Q: This site mixes two kinds of chemistry. Leucines on the target's helices make a greasy surface edged with polar glutamines, while nearby loops add isoleucines and an acidic aspartate. How can one small helical binder satisfy both? The target is the pyridoxamine 5'-phosphate oxidase N-terminal domain-containing protein from Bacillales, and the binder is a 65-residue minibinder.

Target sequence: MVATINIDKVKSRYDAFVTSRKTIVISSNDADGNPFISYAPFIRHEGKLYIYISAIAEHYNFIEQNKTIQIMMLADEQGTKNLFARERLYFKCTAENIGNDNLEAIFEKMTAIHGSQLIQLLRTIDMSIFELTPLDGRYVIGFGQAFTVDFATEKLEHIVVEKK

Starting binder sequence: MSLYDFSNSDMAEVLEKLQDGTMEWSDEMLEMMVEMQKQSAEFREGIKAYFAGKPIGEYIRRLRQ

The predicted pose of the binder on its target:
Amino acid sequence: MVATINIDKVKSRYDAFVTSRKTIVISSNDADGNPFISYAPFIRHEGKLYIYISAIAEHYNFIEQNKTIQIMMLADEQGTKNLFARERLYFKCTAENIGNDNLEAIFEKMTAIHGSQLIQLLRTIDMSIFELTPLDGRYVIGFGQAFTVDFATEKLEHIVVEKK
Amino acid sequence: MSLYDFSNSDMAEVLEKLQDGTMEWSDEMLEMMVEMQKQSAEFREGIKAYFAGKPIGEYIRRLRQ
């Protein structure tokens, strides 16, 4: 008996995975064009991702200088039985610093996750919201279980391994 | 408006707890940090450095002078 991919079940697993993630790993470029890695807590809103980062942190300047980045959500090592097949989601994104003004919906979502007192503190220390517009994405569950992802529409397509 | 004046020693102690990872994050502590920032630019710069992943030892030393 050959099992087939049930895309509706994959979409359900994808949604649970994304909903369970609170941080992204960020790959950006330093001033010399070399790779730089960092991370940030994020929220999802209307098909995009939003991060809140310090104006004096290195990745703030790198992302402003080169707006094309990669991001990754990665399952915890604990609970992953085969680390070579660790559940993950990554995207190419463009990033824009959109400041702090007229972003009540974004701050409401951040407050719901992180608590109002922490968000109030962060708003006093020169942080800015960056809007990440996801482009080409990939969701991987295991070997032979990789999918292209349109983050805004949540449309997934199975990547068929070439047989020859 | 806070009813308390925070000493530089109080503020240094908070930054020391951040540095050594012994901070107990509560809503009361977070409210106090906001008020401490209003009373001390040095404390505010220490908090900024902390959340930017930068060393904070210099701010602690300046507060304890």
């Amino acid at each position: 008996m050959v099992a087939t991919i049930n895309i509706d079940k994959v979409k359900s697993r994808y949604d649970a995975f994304v909903t369970s993630r609170k941080t992204i790993v960020i790959s950006s470029n330093d001033a010399d064009g070399n790779p730089f890695i960092s991370y940030a807590p994020f929220i999802r809103h209307e098909g995009k991702l939003y991060i809140y980062i310090s104006a004096i942190a290195e990745h703030y300047n790198f992302i402003e200088q080169n707006k094309t980045i990669q991001i990754m959500m990665l399952a915890d090592e604990q609970g992953t039985k085969n680390l070579f097949a660790r559940e993950r989601l990554y995207f190419k994104c463009t990033a824009e610093n959109i400041g702090n003004d007229n972003l009540e919906a974004i701050f409401e979502k951040m407050t719901a996750i992180h608590g109002s007192q922490l968000i109030q503190l962060l708003r006093t220390i020169d942080m800015s919201i960056f809007e990440l517009t996801p482009l080409d994405g990939r969701y991987v569950i295991g070997f032979g279980q990789a999918f292209t992802v349109d983050f805004a529409t949540e449309k997934l397509e199975h990547i068929v391994v070439e047989k020859k | 408006m806070s009813l308390y004046d925070f000493s530089n020693s109080d503020m240094a102690e908070v930054l020391e707890k951040l540095q050594d990872g012994t901070m107990e994050w509560s809503d009361e502590m977070l409210e106090m940090m906001v008020e401490m920032q209003k009373q001390s630019a040095e404390f505010r710069e220490g908090i900024k450095a902390y959340f930017a992943g930068k060393p904070i030892g210099e701010y602690i030393r300046r507060l304890r002078q």

A: Substitution by substitution, with each mutant compared to the running best. The structures are models, and every effect on binding described here comes from a computed interface score, not from an experiment.

Q: Start with L30→M/K48→T. Binder residue 30 is in helix 2 and 48 is in helix 3. What happens?

A: The double mutant is a poorer predicted binder, so the starting design remains the running best. There, L30 rests against the target's Q117 and L118, while K48 reaches I56 and I125 and forms a salt bridge with D126. Neither new side chain is placed confidently. Threonine is shorter and uncharged, so losing the salt bridge probably hurts, but the pair cannot show which substitution matters more.

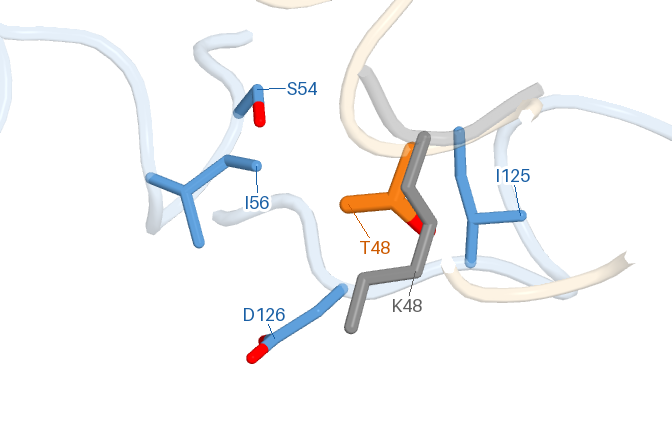
Close-up of K48→T near the target's S54, I56, I125 and D126, with the old side chain gray, the new one orange and the target's residues blue. Throughout, dashed lines are the polar contacts of just the one model drawn; a bond that most other predictions lack is treated as absent in the text.

Q: What if K48 becomes glutamine instead, in M11→K/K48→Q? M11 is in helix 1.

A: Predicted affinity is essentially unchanged, and the mutant is not carried forward. Residue 11 has no lasting contact with the target in either form. Q48 gives up the salt bridge with D126 but hydrogen-bonds to S54 and to the backbone of D126. Those polar contacts may offset the lost charge pairing, even though R44's salt bridge with D126 and K54's hydrogen bond to the backbone of I56 also disappear.

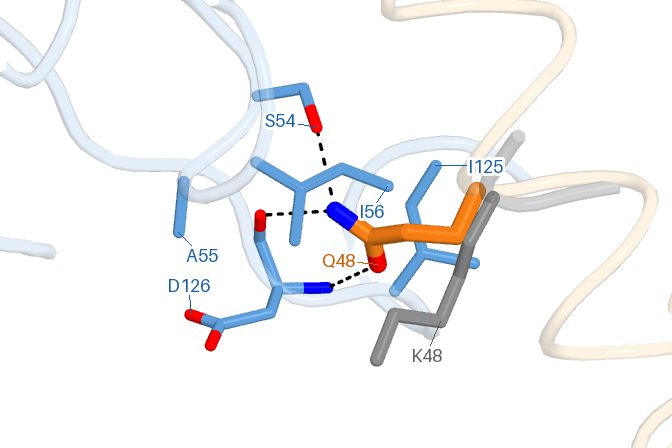
Close-up of K48→Q with the target's S54, A55, I56, I125 and D126.

Q: Now F51→H, in helix 3. Histidine is still aromatic, but more polar.

A: There is a large predicted loss, and the starting design stays in place. F51 lies among the target's L118, L121, L122 and I125, and the model finds no dependable placement for H51. The likely reason is that a polar ring suits this greasy surroundings poorly.

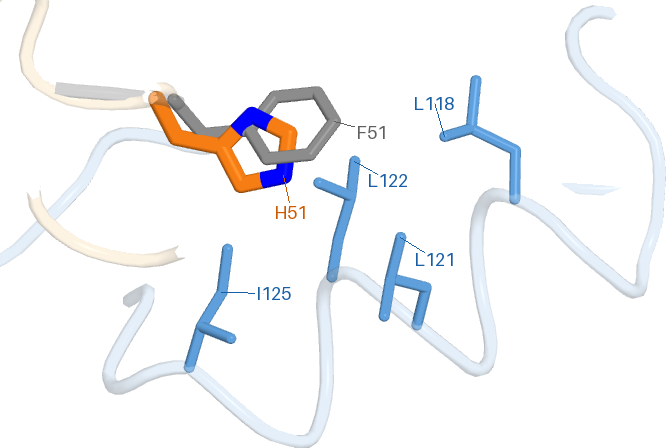
Close-up of F51→H, laid onto the earlier design's pose, with the target's L118, L121, L122 and I125.

Q: M32→R puts a positive charge on helix 2. Does it matter?

A: It ranks better, and R32 is carried forward into the new running best. The contacts don't explain the gain. Residue 32 has no lasting contact with the target before or after, and the model even loses Q37's hydrogen bond to T124, R44's salt bridge with D126 and F51's packing against L121.

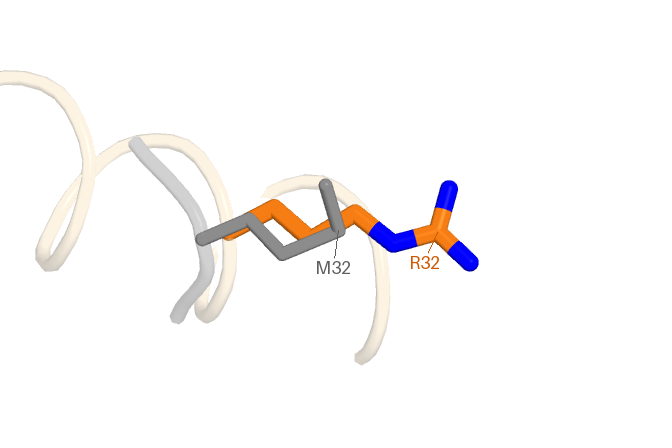
Close-up of M32→R, with no target residue close enough to be drawn.

Q: With R32 in place, try two large aromatics: L30→W/K54→F. K54 is in the loop after helix 3.

A: The predicted effect is strongly negative, and the running best stands. L30 was resting against Q117 and L118, and K54 was touching I56 and hydrogen-bonding to its backbone. Neither aromatic is modelled with confidence. Tryptophan may be too bulky for leucine's place, and phenylalanine cannot replace lysine's side-chain hydrogen bond, but the two effects remain tangled.

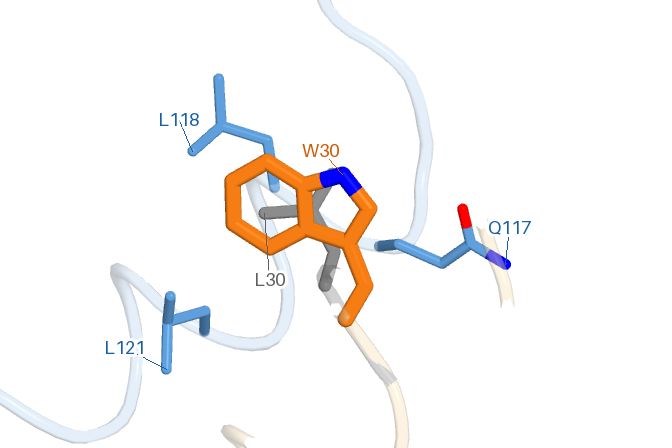
Close-up of L30→W with the target's Q117, L118 and L121.

Q: And M33→A/F51→N, which trims one side chain in helix 2 and makes another polar in helix 3?

A: This mutant ranks far worse and is dropped. M33 had been covering the target's L121, and F51 had been set against L118, L122 and I125. With both changed, neither residue has a reliable modelled position. Less greasy surface is a plausible cause, though the shares of the two substitutions can't be separated.

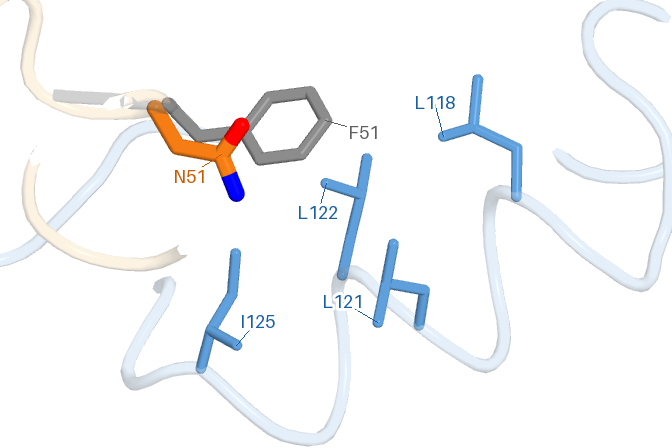
Close-up of F51→N, laid onto the earlier design's pose, with the target's L118, L121, L122 and I125.

Q: What about a very small change, A49→S in helix 3?

A: No real change is predicted, so the running best keeps A49. Both alanine and serine only graze the target's I56, and F51 regains contact with L121. One added hydroxyl at such a marginal contact probably has little to act on.

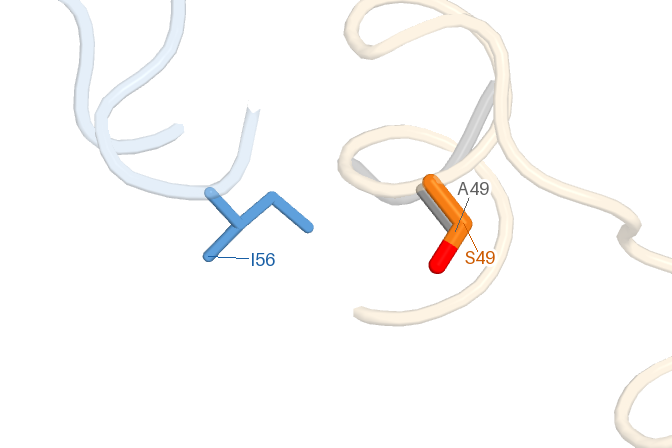
Close-up of A49→S with the target's I56.

Q: R44→K, also in helix 3, keeps the positive charge. Is that enough?

A: Apparently so: the two rank level, and R44 is retained. Either side chain hydrogen-bonds to the backbone of the target's T124. The K44 model also shows Q37 hydrogen-bonding to T124 and F51 touching L121, without any clear predicted benefit. A long, positively charged side chain seems to be what counts.

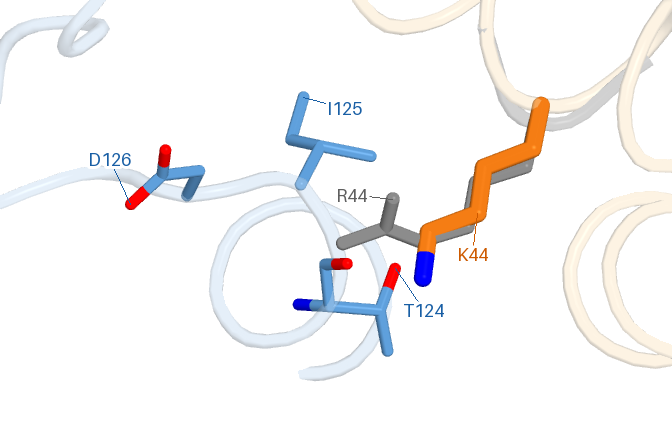
Close-up of R44→K with the target's T124, I125 and D126.

Q: Then R44→V removes both the charge and the hydrogen-bonding group.

A: Predicted affinity decreases sharply, and R44 stays. Valine cannot make the side-chain hydrogen bond to T124's backbone, and its own position is not modelled confidently. Set beside the lysine result, this suggests that a greasy side chain is no substitute here for a polar, charged one.

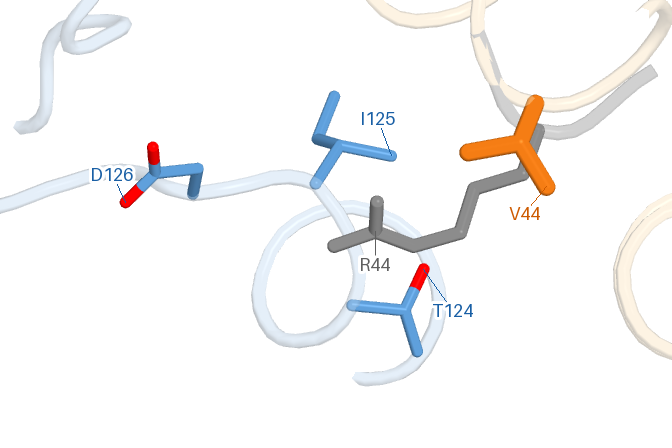
Close-up of R44→V with the target's T124, I125 and D126.

Q: I47→S makes the opposite switch in helix 3, from greasy to polar.

A: It is a much poorer predicted binder, and the running best is unchanged. I47 sits against the target's L121 and I125, whereas S47 has no trustworthy placement. Serine is small and polar, so it probably leaves those two greasy residues poorly covered.

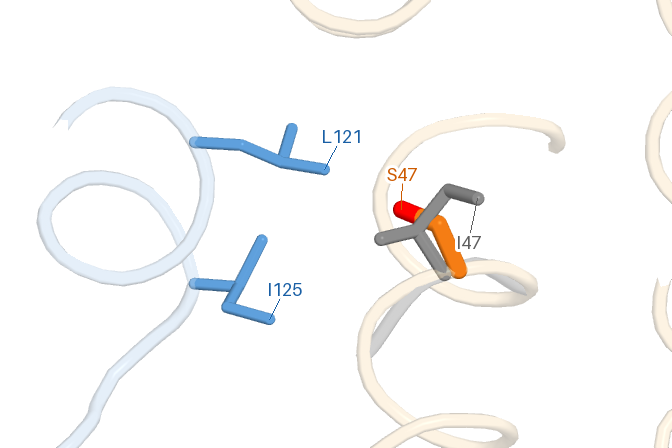
Close-up of I47→S, laid onto the earlier design's pose, with the target's L121 and I125.

Q: Back to helix 2 with L30→Q/E31→Y. Could glutamine suit the target's own glutamines?

A: The model predicts a large loss, and neither substitution is kept. L30 had contacted Q117 and L118, while E31 had touched Q117 and hydrogen-bonded to it. Neither replacement settles into a confident position. Glutamine's polarity may suit L118 badly, but E31→Y could be contributing as much.

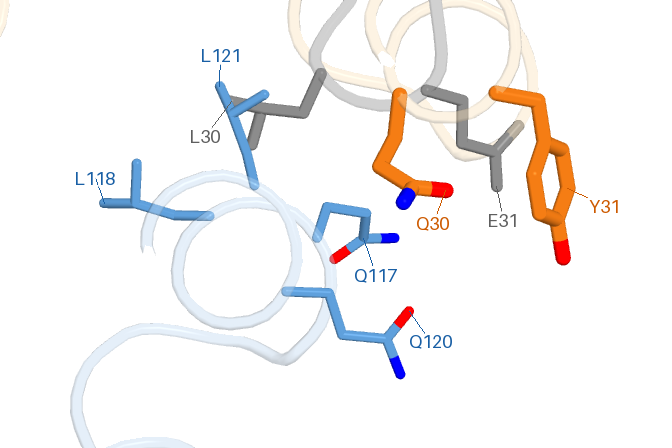
Close-up of L30→Q/E31→Y with the target's Q117, L118, Q120 and L121.

Q: F51→Y keeps the full aromatic ring and adds only a hydroxyl. How does it fare?

A: It too ranks far worse, so F51 remains. The phenylalanine was packed against L118, L122 and I125, and the tyrosine has no confident pose among them. The added polar group is the likely problem, since the ring itself is retained.

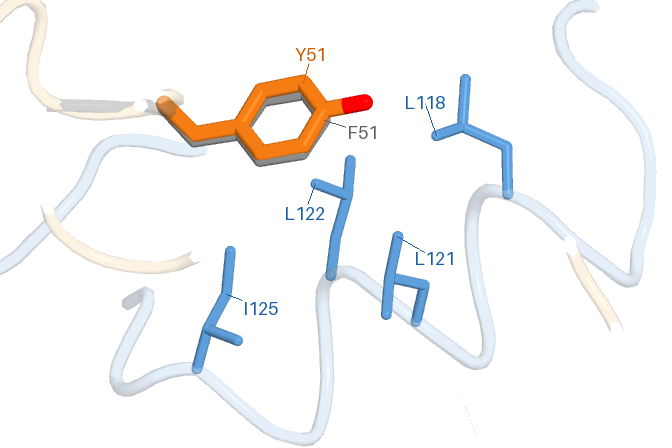
Close-up of F51→Y with the target's L118, L121, L122 and I125.

Q: Next come neighbors in helix 3, I47→L/K48→N.

A: A large predicted gain: both substitutions are carried forward in a new running best. L47 still packs against I125, though no longer against L121. K48's salt bridge with D126 and its contacts with I56 and I125 give way to N48's hydrogen bonds to D126 and to that residue's backbone. Elsewhere, V34 now touches T124 and R44 regains its salt bridge with D126, while E45 comes close to D126 with the same charge, which is unlikely to help. N48's polar fit to D126 may drive the gain, but the pair alone cannot prove it.

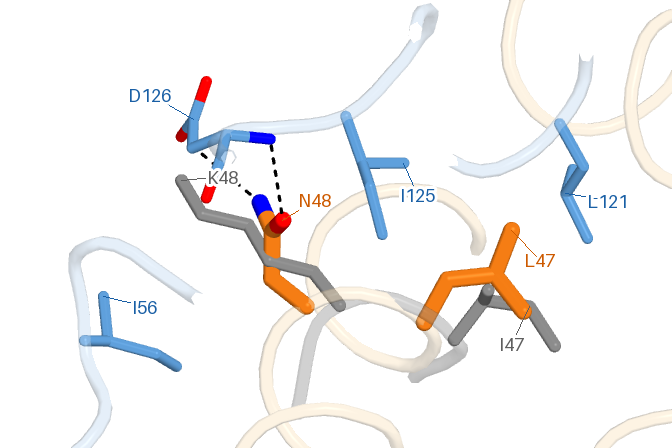
Close-up of I47→L/K48→N with the target's I56, L121, I125 and D126.

Q: Does F51→Y behave differently in this new background?

A: It still ranks worse, though the drop is less severe than before, and F51 is kept. The tyrosine now has a modelled position and keeps contact with L122 and I125, but it loses L121. That again fits a greasy pocket with little use for a hydroxyl.

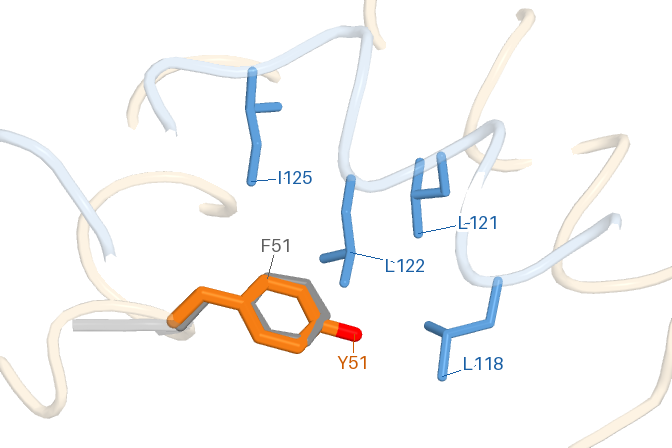
Close-up of F51→Y in the newer design, with the target's L118, L121, L122 and I125.

Q: M23→A shortens a side chain in a binder loop.

A: A predicted loss follows, and M23 stays. Neither methionine nor alanine has lasting contact with the target, so the interface offers no explanation.

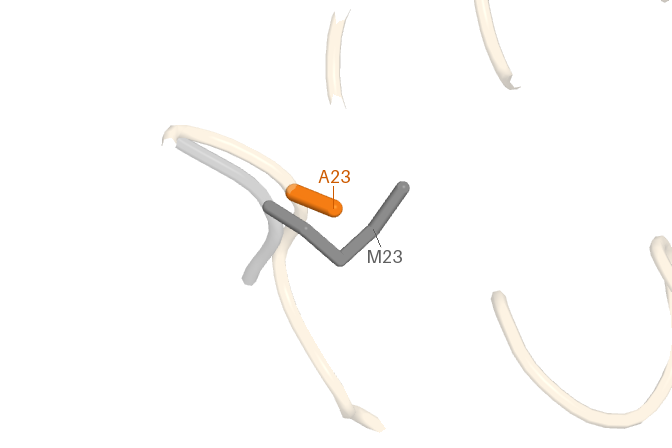
Close-up of M23→A, with no target residue close enough to be drawn.

Q: N48→A tests the new asparagine by itself. What does the model say?

A: It ranks far worse, so N48 is retained. Alanine loses the hydrogen bonds to D126 and its backbone, and merely brushes S54, I56 and I125. Q37 gains a hydrogen bond to T124, but Q37 and V34 lose their packing there, and R44 loses its hydrogen bond to T124's backbone. With only one substitution made, the loss points to the value of asparagine's polar group.

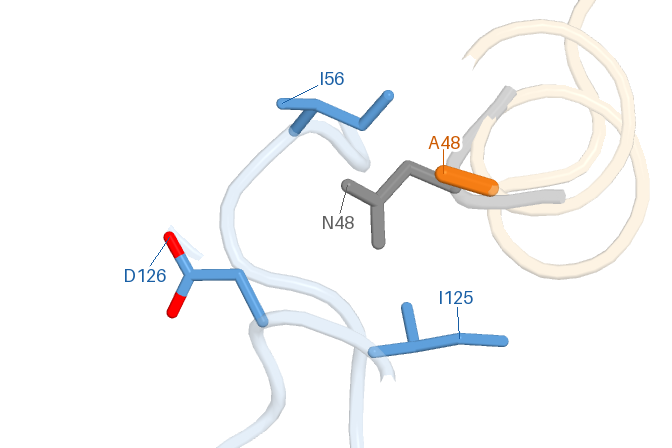
Close-up of N48→A with the target's I56, I125 and D126.

Q: And L30→Y/N48→D, where aspartate is nearly asparagine's shape but carries a negative charge?

A: The predicted effect is strongly negative, and neither substitution is adopted. Y30 keeps contact with Q117 and L118 and adds L121, while D48 loses asparagine's hydrogen bonds and has only marginal contacts, including one with D126. R44 also loses its hydrogen bond to T124's backbone. Repulsion between two acids is a reasonable suspect, although L30→Y may share the blame.

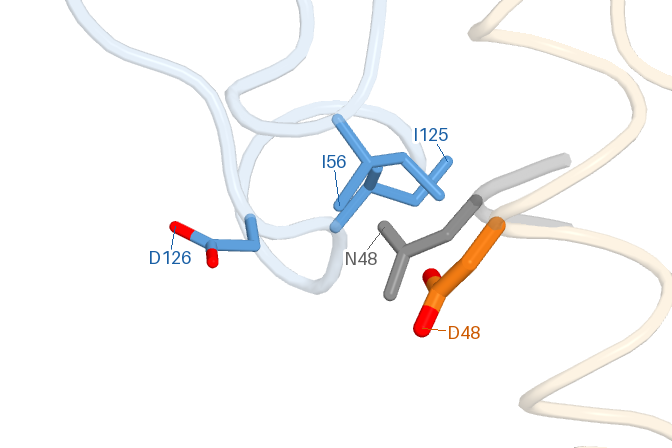
Close-up of N48→D with the target's I56, I125 and D126.

Q: E31→N/E35→A removes two negative charges from helix 2. Does the binder miss them?

A: Hardly: predicted affinity stays about level, and the running best is left as it was. E31's hydrogen bond to Q117 is gone, with N31 only skimming Q117 and Q120, and residue 35 has no lasting contact in either form. The E31 hydrogen bond therefore seems to contribute little, unless E35→A compensates for its loss.

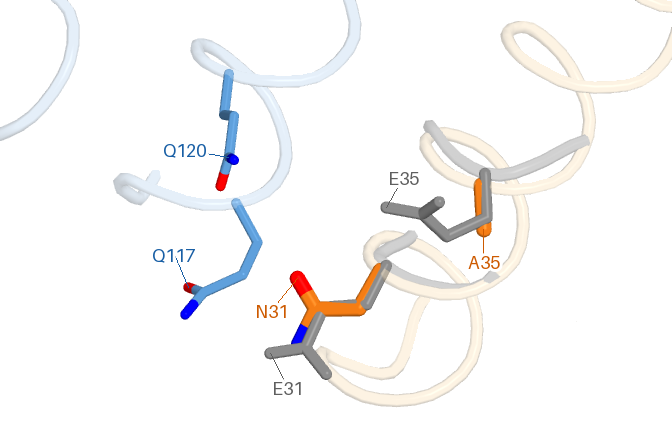
Close-up of E31→N/E35→A with the target's Q117 and Q120.

Q: Which design is best overall?

A: The one carrying M32→R, I47→L and K48→N, which is predicted to bind far better than the start.

Final binder sequence: MSLYDFSNSDMAEVLEKLQDGTMEWSDEMLERMVEMQKQSAEFREGLNAYFAGKPIGEYIRRLRQ

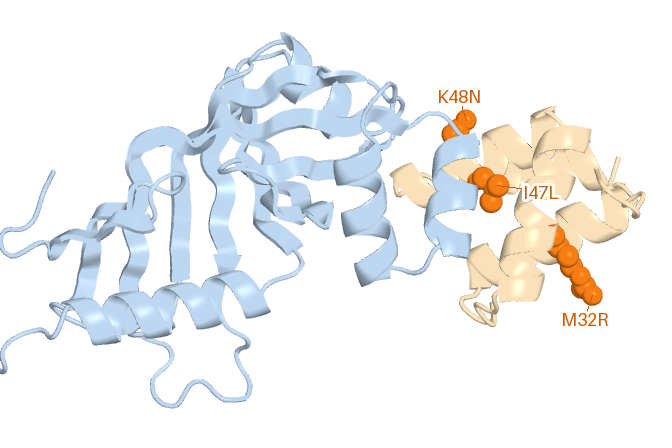
The whole final complex, with the target pale blue, the binder pale orange and the side chains that differ from the start shown as orange spheres.

Q: So what does this target want from a binder?

A: The predictions favor a greasy center with a polar, positively charged edge. At 51 they favor phenylalanine: tyrosine and histidine each lose on their own, and asparagine loses alongside M33→A. Position 47 needs a greasy side chain facing I125; isoleucine and leucine both serve, while serine fails. Leucine looks best at 30, though every replacement there was paired with another substitution.

Around the acidic D126, position 44 wants a long, positive side chain, either arginine or lysine, and not valine. Position 48 favors asparagine, whose loss to alanine is costly by itself. Aspartate there is best avoided, with some doubt because L30 changed too. At 49, alanine and serine are equally acceptable, and E31 appears replaceable.

Contacts are not the whole story: R32 is favored and M23→A is not, yet neither position has lasting contact with the target.